# Mutating a nanobody against a hotdog fold thioesterase

The target is a hotdog fold thioesterase from Gammaproteobacteria.

Target sequence: MAVDLEEFRQLARVLDMPGRGDHFETLGIRVTDVQRGSVTLQIDYQESLVGNPVSGVIHGGVITTLLDTCCGFSASTLLETLAVTPTIDLRIDYLRPAEPHKPVIAVGEVYHVTRHVLFTRAVAHQGDPSRPVAQAVGNFAQLEPGVFGEFGDNVRQAARSGEGES

Starting nanobody, numbered sequentially rather than by an antibody scheme: DVQLVESGGGLVQPGGSLRLSCAASGFTFSDYWMGWFRQAPGKEREFIGSIQPFGGNTFYAVSEKGRFTISRDNSKNTLYLQMNSLRPEDTAVYYCAAYRFPGEGTYEYWGQGTLVTVSS

The two are predicted to dock like this:
């Protein structure tokens, strides 16, 4: 059975909370929509994200991180448990610079699943979805159930809240 | 099969307000991003804004700062555009559109449009 989407949304709300000090908080990544196989992320404009201080254009590495996260989170909504989905590869086409002082929205989806791989795509845009800033195609590992066997045992012991239920 | 039907257009005086509706059928409305566009005579179609499938997050073209508000009611399969402080340059045919996934040439479905005329 795939992960409970409401549980995923609750985790996403925790990621929005300040004071965590992690990479997501530093970049200001927020989850704004969660559907089965599809996640939408948003980054608001910050001066700390600028790659070119004269033009105000956001650093390409920020766009890369946003798209990788978007693809990975989209893949995670199809897993049976909240688990790590390692990136196998990710290819990004940078189509146009992100305009300063505007958010960047990334929409991702899983478009194909095999036993071992989740195939994803994502598009980043700034409000008009027909004018993307960048697009990505990414493949993510689908780990065998036994990979988390020891993990599952430990989680089952602690997780009377239903996470270990199968 | 799929239909998007705009309504609520008409003649309005400058400074006035108008609320457009877009009734959707033939697809799972709550899975789709929705957008509003307009086309004035002799001009290219212009993006106004979009709204994500759930949660109500909206995005607007810079030119529409604060005058227009997009909303949706998934229980009624209806998209709305509230237009305030209308000006003669807002005169256009207004279209709703739907898409599932962004990219170049993204919108899968389009309505037939509703005419808004802003004139004294």
């Amino acid at each position: 059975m795939a992960v409970d989407l409401e549980e995923f949304r609750q985790l996403a709300r925790v990621l929005d909370m300040p004071g965590r000090g992690d990479h997501f908080e530093t970049l200001g990544i927020r989850v704004t929509d969660v559907q089965r196989g599809s996640v939408t992320l948003q980054i608001d404009y910050q001066e700390s994200l600028v790659g070119n201080p004269v033009s105000g254009v956001i650093h390409g590495g920020v766009i890369t991180t946003l798209l990788d996260t978007c693809c990975g989170f989209s893949a995670s909504t199809l897993l049976e448990t909240l688990a790590v989905t390692p990136t196998i590869d990710l290819r990004i086409d940078y189509l146009r610079p992100a305009e300063p002082h505007k958010p960047v929205i990334a929409v991702g989806e899983v478009y194909h699943v095999t036993r071992h791989v989740l195939f994803t795509r994502a598009v980043a845009h700034q409000g008009d979805p027909s004018r993307p800033v960048a697009q990505a195609v990414g493949n993510f590992a689908q780990l065998e159930p036994g990979v988390f066997g020891e993990f599952g045992d430990n989680v089952r012991q602690a997780a009377r809240s239903g996470e270990g239920e199968s | 099969d799929v239909q998007l039907v705009e309504s609520g257009g008409g003649l309005v005086q400058p400074g006035g307000s108008l609320r457009l509706s877009c009734a959707a059928s033939g697809f799972t409305f709550s899975d789709y991003w929705m957008g509003w566009f307009r086309q004035a005579p002799g001009k290219e179609r212009e993006f106004i804004g979009s709204i994500q499938p759930f949660g109500g997050n909206t995005f607007y073209a810079v030119s529409e700062k604060g005058r227009f508000t997009i909303s949706r009611d998934n229980s009624k399969n209806t998209l709305y555009l509230q237009m305030n402080s209308l000006r003669p340059e807002d005169t256009a045919v207004y279209y709703c559109a739907a898409y599932r996934f962004p990219g170049e040439g993204t919108y899968e479905y389009w309505g037939q449009g509703t005419l808004v005329t802003v004139s004294s």

Every structure and every effect of a mutation described here is a computed prediction, not a measurement.

## Design 1: E104D

I'd call E104D a predicted loss for binding. In the starting nanobody, our first reference, E104 of CDR3 forms a salt bridge with target R96 and rests against target P132. Aspartate keeps the charge but may be too short to reach. The variant has no reliable bound pose in which to check this.

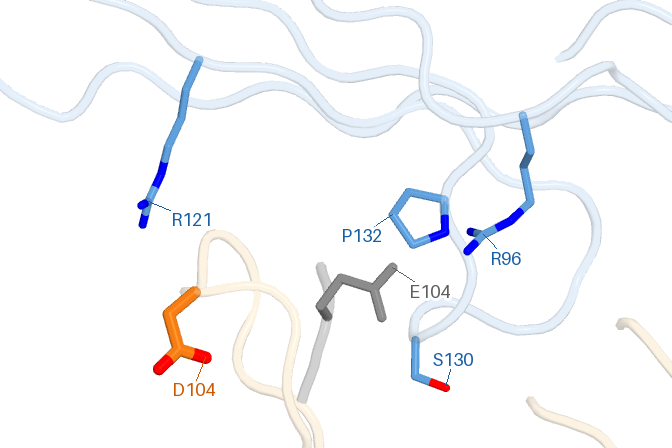
E104D overlaid on the reference pose, with the old side chain gray, the new one orange and target R96, R121, S130 and P132 blue. Only one of the repeated predictions is pictured each time, with dashes for its possible hydrogen bonds; some don't hold up in repeat predictions, and the text doesn't count them.

## Design 2: S50K+N57Y

Let's talk about S50K+N57Y. It badly hurts predicted binding. In the reference's CDR2, S50 hydrogen-bonds to the backbone of target G127, while N57 grazes target T32 and Q42. The variant cannot be placed with confidence. Either larger side chain could crowd the interface, and their effects cannot be separated.

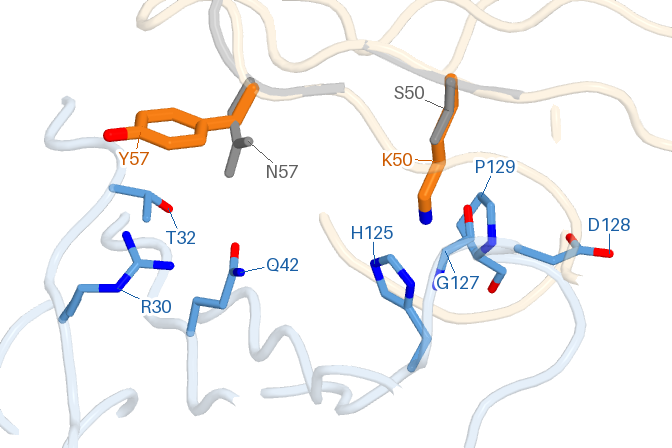
S50K+N57Y overlaid on the reference pose, near target T32, Q42 and G127.

## Design 3: G105T

Swap in G105T and the nanobody is expected to bind much like the reference, which stays. G105 in CDR3 only brushes target S130, and threonine adds an equally faint touch on target Q135. Binder W33 gains target H125, but binder F47 and P102 lose packing, so the changes may cancel.

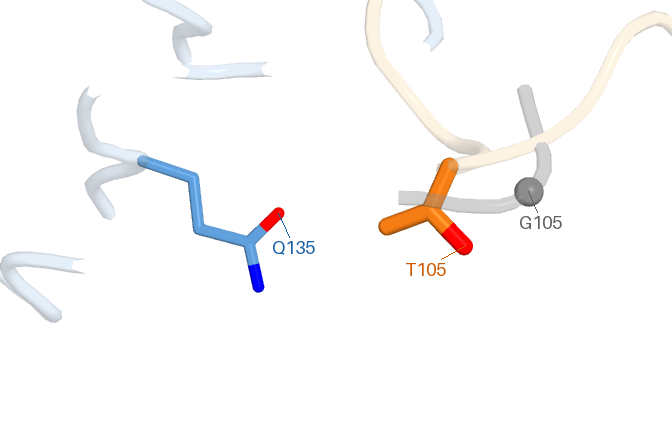
G105T near target Q135, with the old binder overlaid on the new pose.

## Design 4: Y99P

Introduced into CDR3, Y99P severely compromises predicted affinity. The tyrosine lies against target P129, a favorable pairing of rings. With proline no dependable pose emerges, perhaps because it removes that surface and constrains the base of the loop.

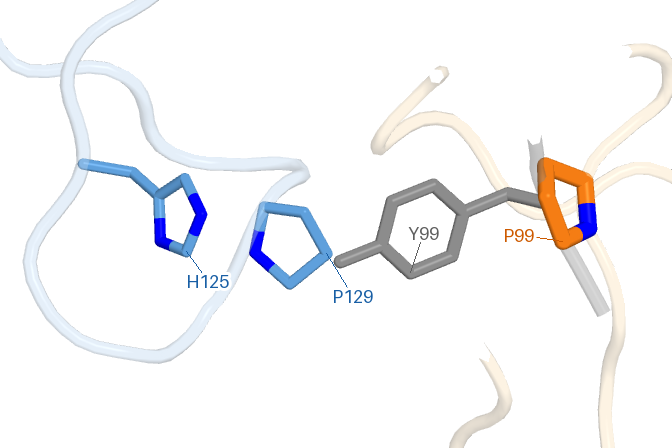
Y99P overlaid on the reference pose, near target H125 and P129.

## Design 5: G105P

The G105P variant is predicted to bind more avidly than the reference, and replaces it. Glycine skims target S130, whereas proline makes no consistent contact, so it may act by stiffening CDR3. The pose shifts: binder W33 gains target I105 and H125, and binder F59 gains target P103. Meanwhile, binder W33 and F101 leave target V107.

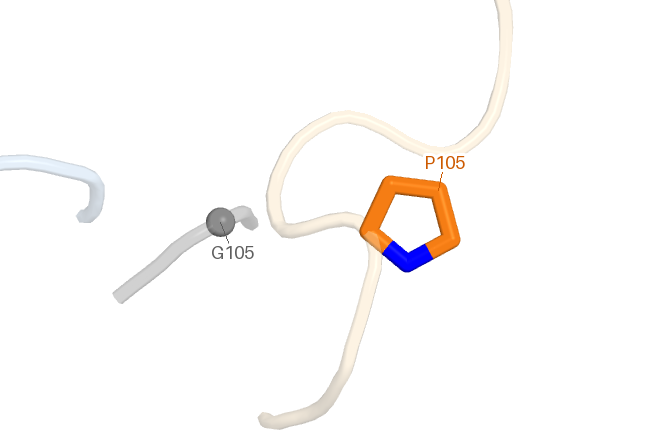
G105P, with the old binder overlaid on the new pose and no target residue close enough to draw.

## Design 6: F101Y

With F101Y, predicted binding deteriorates sharply. In the new reference, F101 of CDR3 sits against target S38 and E109. Tyrosine adds only a hydroxyl, yet the variant finds no convincing pose. That group may lack room or a hydrogen-bond partner.

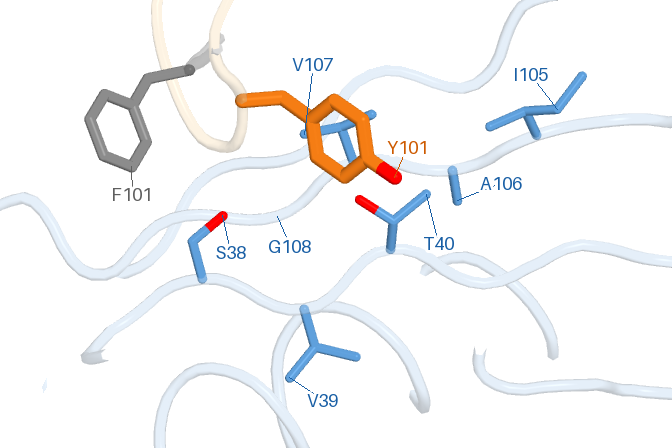
F101Y overlaid on the reference pose, near target S38, T40, V107 and G108.

## Design 7: Y99D

I'd call Y99D a heavy loss for predicted binding. The ring that covers target P129 gives way to a short, charged side chain, and the binding mode becomes uncertain. Aspartate is probably a poor partner for that nonpolar surface.

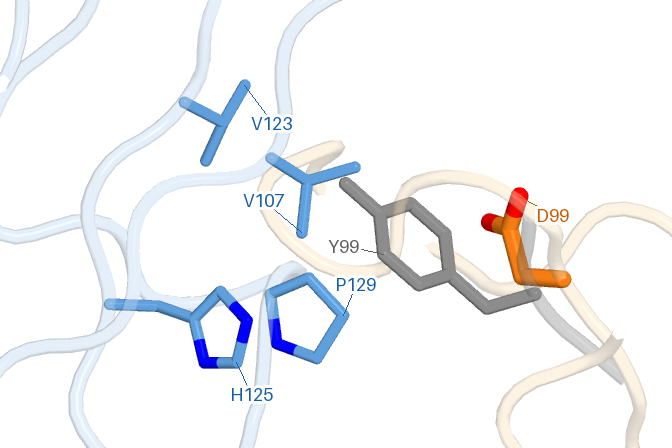
Y99D overlaid on the reference pose, near target V107, V123, H125 and P129.

## Design 8: F101M

Let's talk about F101M. It helps predicted binding and joins the reference. As the pose shifts, binder residue 101 trades target S38 and E109 for V107, V123 and P129. Flexible methionine plausibly fits this hydrophobic patch better than a rigid ring. Binder W33 also gains target P129, and binder P105 settles against target S130 and P132.

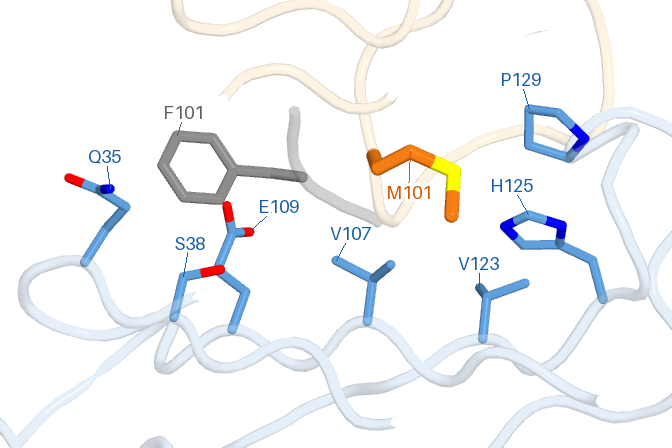
F101M with target S38, V107, E109, V123 and P129.

## Design 9: S50R

Swap in S50R and the nanobody ends up a far weaker predicted binder. Serine's hydrogen bond to the target G127 backbone implies a close approach, and with arginine no trustworthy pose remains. Together with design 2, this suggests that a long, positive side chain does not fit here.

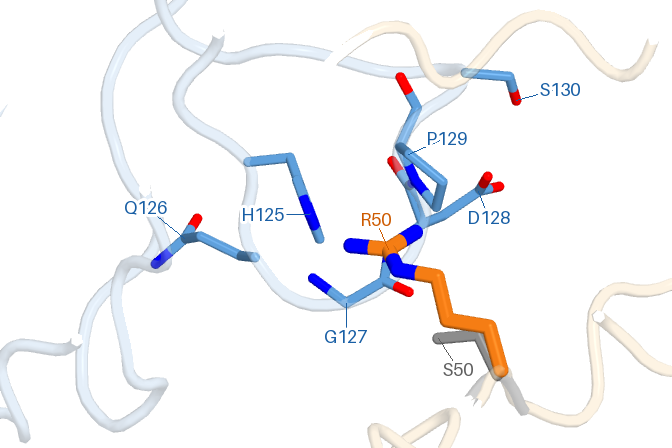
S50R overlaid on the reference pose, near target H125 through S130.

## Design 10: Y99I

Introduced into the binder, Y99I improves predicted affinity and is carried forward. By now Y99 both touches target P129 and hydrogen-bonds to its backbone. Isoleucine gives up that bond but contacts target P129 and S130, suggesting that a compact nonpolar fit matters more. Nearby, binder P102 gains target V107 and P129, while binder M101 exchanges target V123 and P129 for E109.

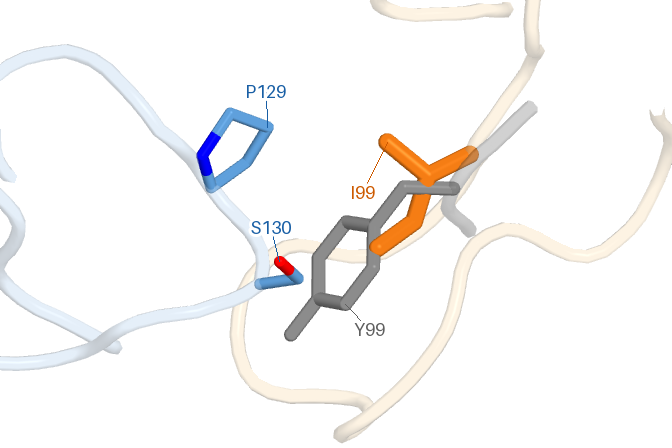
Y99I with target P129 and S130.

## Design 11: E104G+E108Q

The E104G+E108Q variant is expected to bind more avidly, and becomes the reference. Binder E104 now merely grazes target P129 and S130, while glycine there makes no lasting contact, nor does either residue at 108. Binder F54 gains target D33 and binder M101 regains target V123 and P129, although binder G103 loses its backbone hydrogen bond to target P129. Removing two negative charges from CDR3 may help near an acidic surface, but neither mutation can be credited alone.

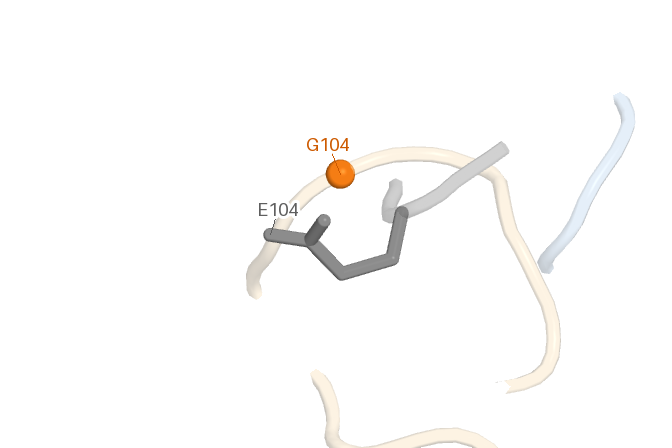
E104G, with no target residue close enough to draw.

## Design 12: F59M+R100P

With F59M+R100P, modelled binding falls far below the reference, and no clear pose survives. F59 in CDR2 covers target Q42, P103, I105 and G127, whereas R100 in CDR3 scarcely reaches target E109. Losing the broad ring, constraining the loop with proline, or both could be responsible.

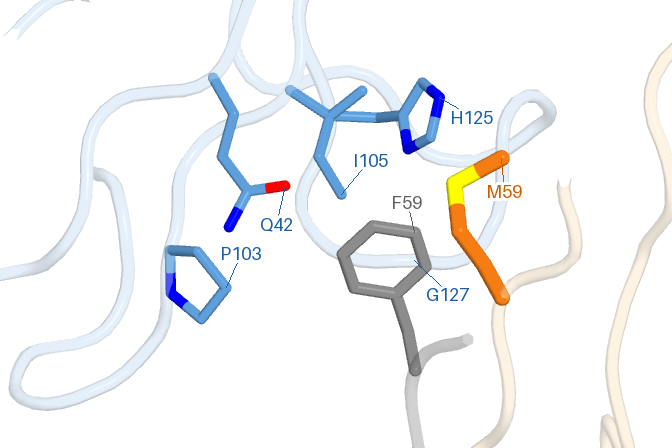
F59M with target Q42, P103, I105, H125 and G127.

## Design 13: M101V

I'd call M101V neutral for predicted binding, so the reference keeps methionine. Valine holds on to target V107 and P129 but misses V123, and binder N57 loses its hydrogen bond to target Q42. A smaller aliphatic side chain apparently suffices.

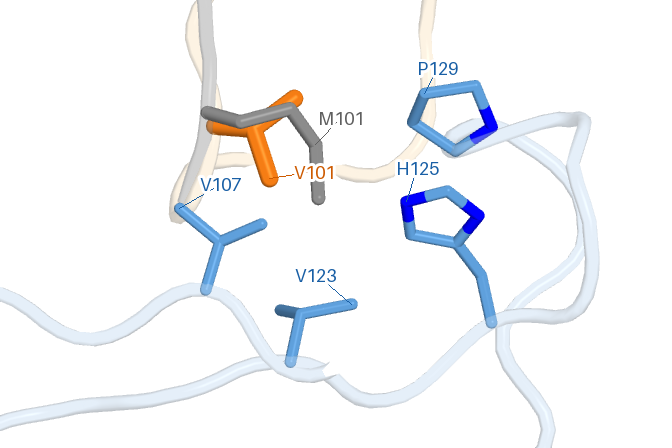
M101V with target V107, V123, H125 and P129.

## Design 14: P102E

Let's talk about P102E. It hurts predicted binding. P102 in CDR3 lies across the target's strands, at V107 to E109 and R121 to V123. Glutamate loses that packing and brings a negative charge near target E109, which probably repels it.

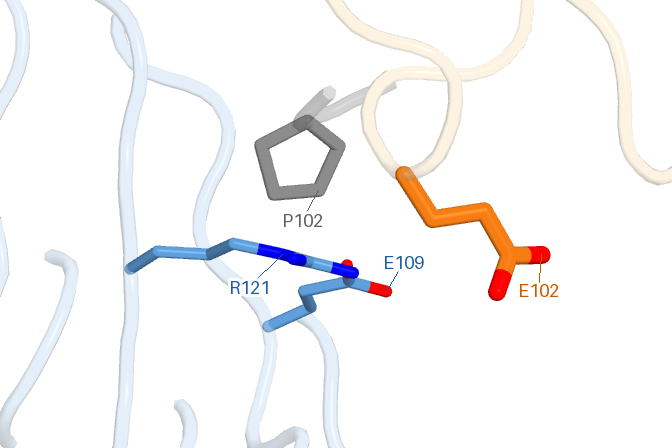
P102E near target E109 and R121, with the old binder overlaid on the new pose.

## Design 15: P105G+Y107F

Swap in P105G+Y107F and predicted binding ends up weaker. In a shifted pose, binder G105 makes a backbone hydrogen bond with target S130, replacing proline's packing against target S130 and P132. Binder F107, also in CDR3, keeps target S130 and adds P129, but lacks the hydroxyl that bonds to target D128. Design 5 suggests the proline matters, though either mutation could contribute.

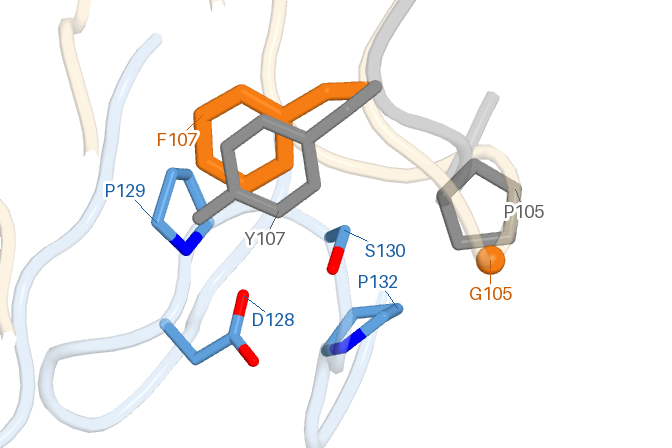
P105G+Y107F with target D128, P129, S130 and P132.

## Design 16: I99S

Introduced into the reference, I99S greatly reduces computed affinity and leaves the pose unresolved. Small, polar serine probably cannot fill the space that isoleucine occupies against target P129 and S130.

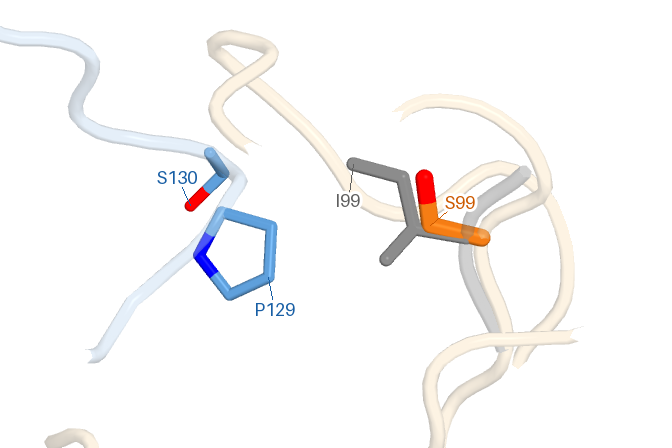
I99S overlaid on the reference pose, near target P129 and S130.

## Design 17: I99L

The I99L variant is predicted to bind far less avidly than the reference. Leucine still touches target P129 and S130, so its own contacts do not explain the drop. However, binder P102 loses target V107 and G108, and binder P105 loses target S130. Moving the side chain's branch point may unseat the rest of CDR3.

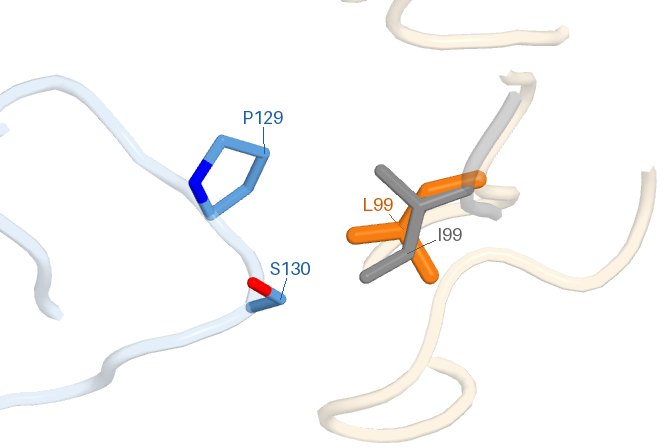
I99L with target P129 and S130.

## Design 18: W33H

With W33H, predicted binding deteriorates steeply. W33 in CDR1 spans target I105, V107, H125 and P129, while histidine reaches only V107 and P129. Binder N57 also loses its hydrogen bond to target Q42. The smaller, more polar ring seems unable to cover this patch.

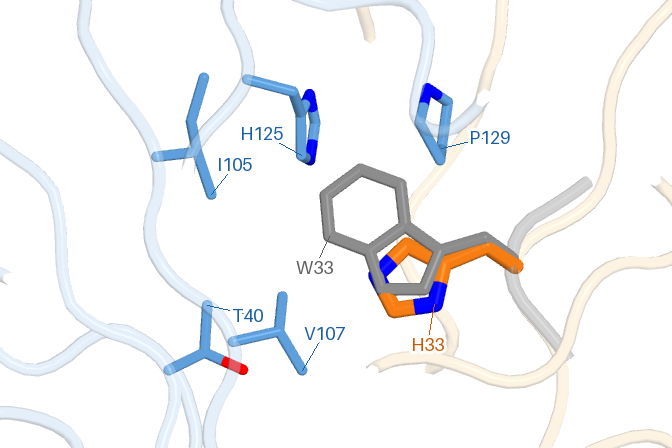
W33H with target T40, I105, V107, H125 and P129.

## What this target wants from a binder

The best is design 11, which carries Y99I+F101M+E104G+G105P+E108Q. It is predicted to bind far better than the starting nanobody, with a confidently modelled interface.

Final sequence: DVQLVESGGGLVQPGGSLRLSCAASGFTFSDYWMGWFRQAPGKEREFIGSIQPFGGNTFYAVSEKGRFTISRDNSKNTLYLQMNSLRPEDTAVYYCAAIRMPGGPTYQYWGQGTLVTVSS

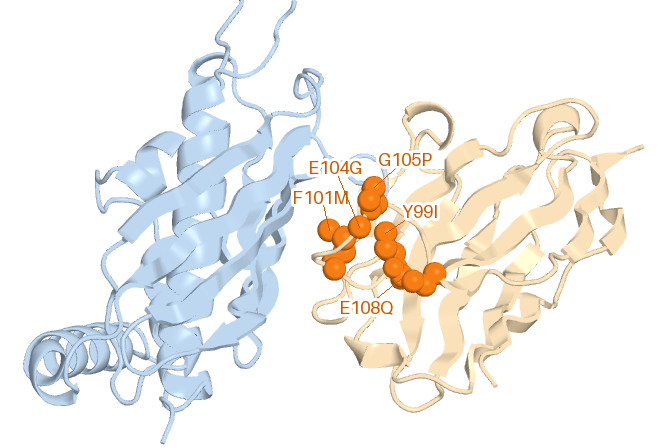
The final complex, with the target pale blue, the binder pale orange and the mutated side chains as orange spheres.

The predictions favor close nonpolar packing over target I105, V107, V123 and P129. On the binder, that means a large aromatic at 33, isoleucine at 99, methionine or valine at 101, and proline at 102. Binder F59 and P105 extend the packing, although F59 is only ever changed alongside another residue.

Around this core, the modelled hydrogen bonds join binder S50 and Q52 to the backbones of target G127 and T32, and binder N57 and Y107 to target Q42 and D128. Their individual worth is less certain.

The predictions argue against long, positive side chains at binder position 50, a smaller ring at 33, tyrosine at 101 and negative charge at 102. Position 99 appears to need a particular shape as well as hydrophobicity: avoid proline, aspartate, serine and even leucine.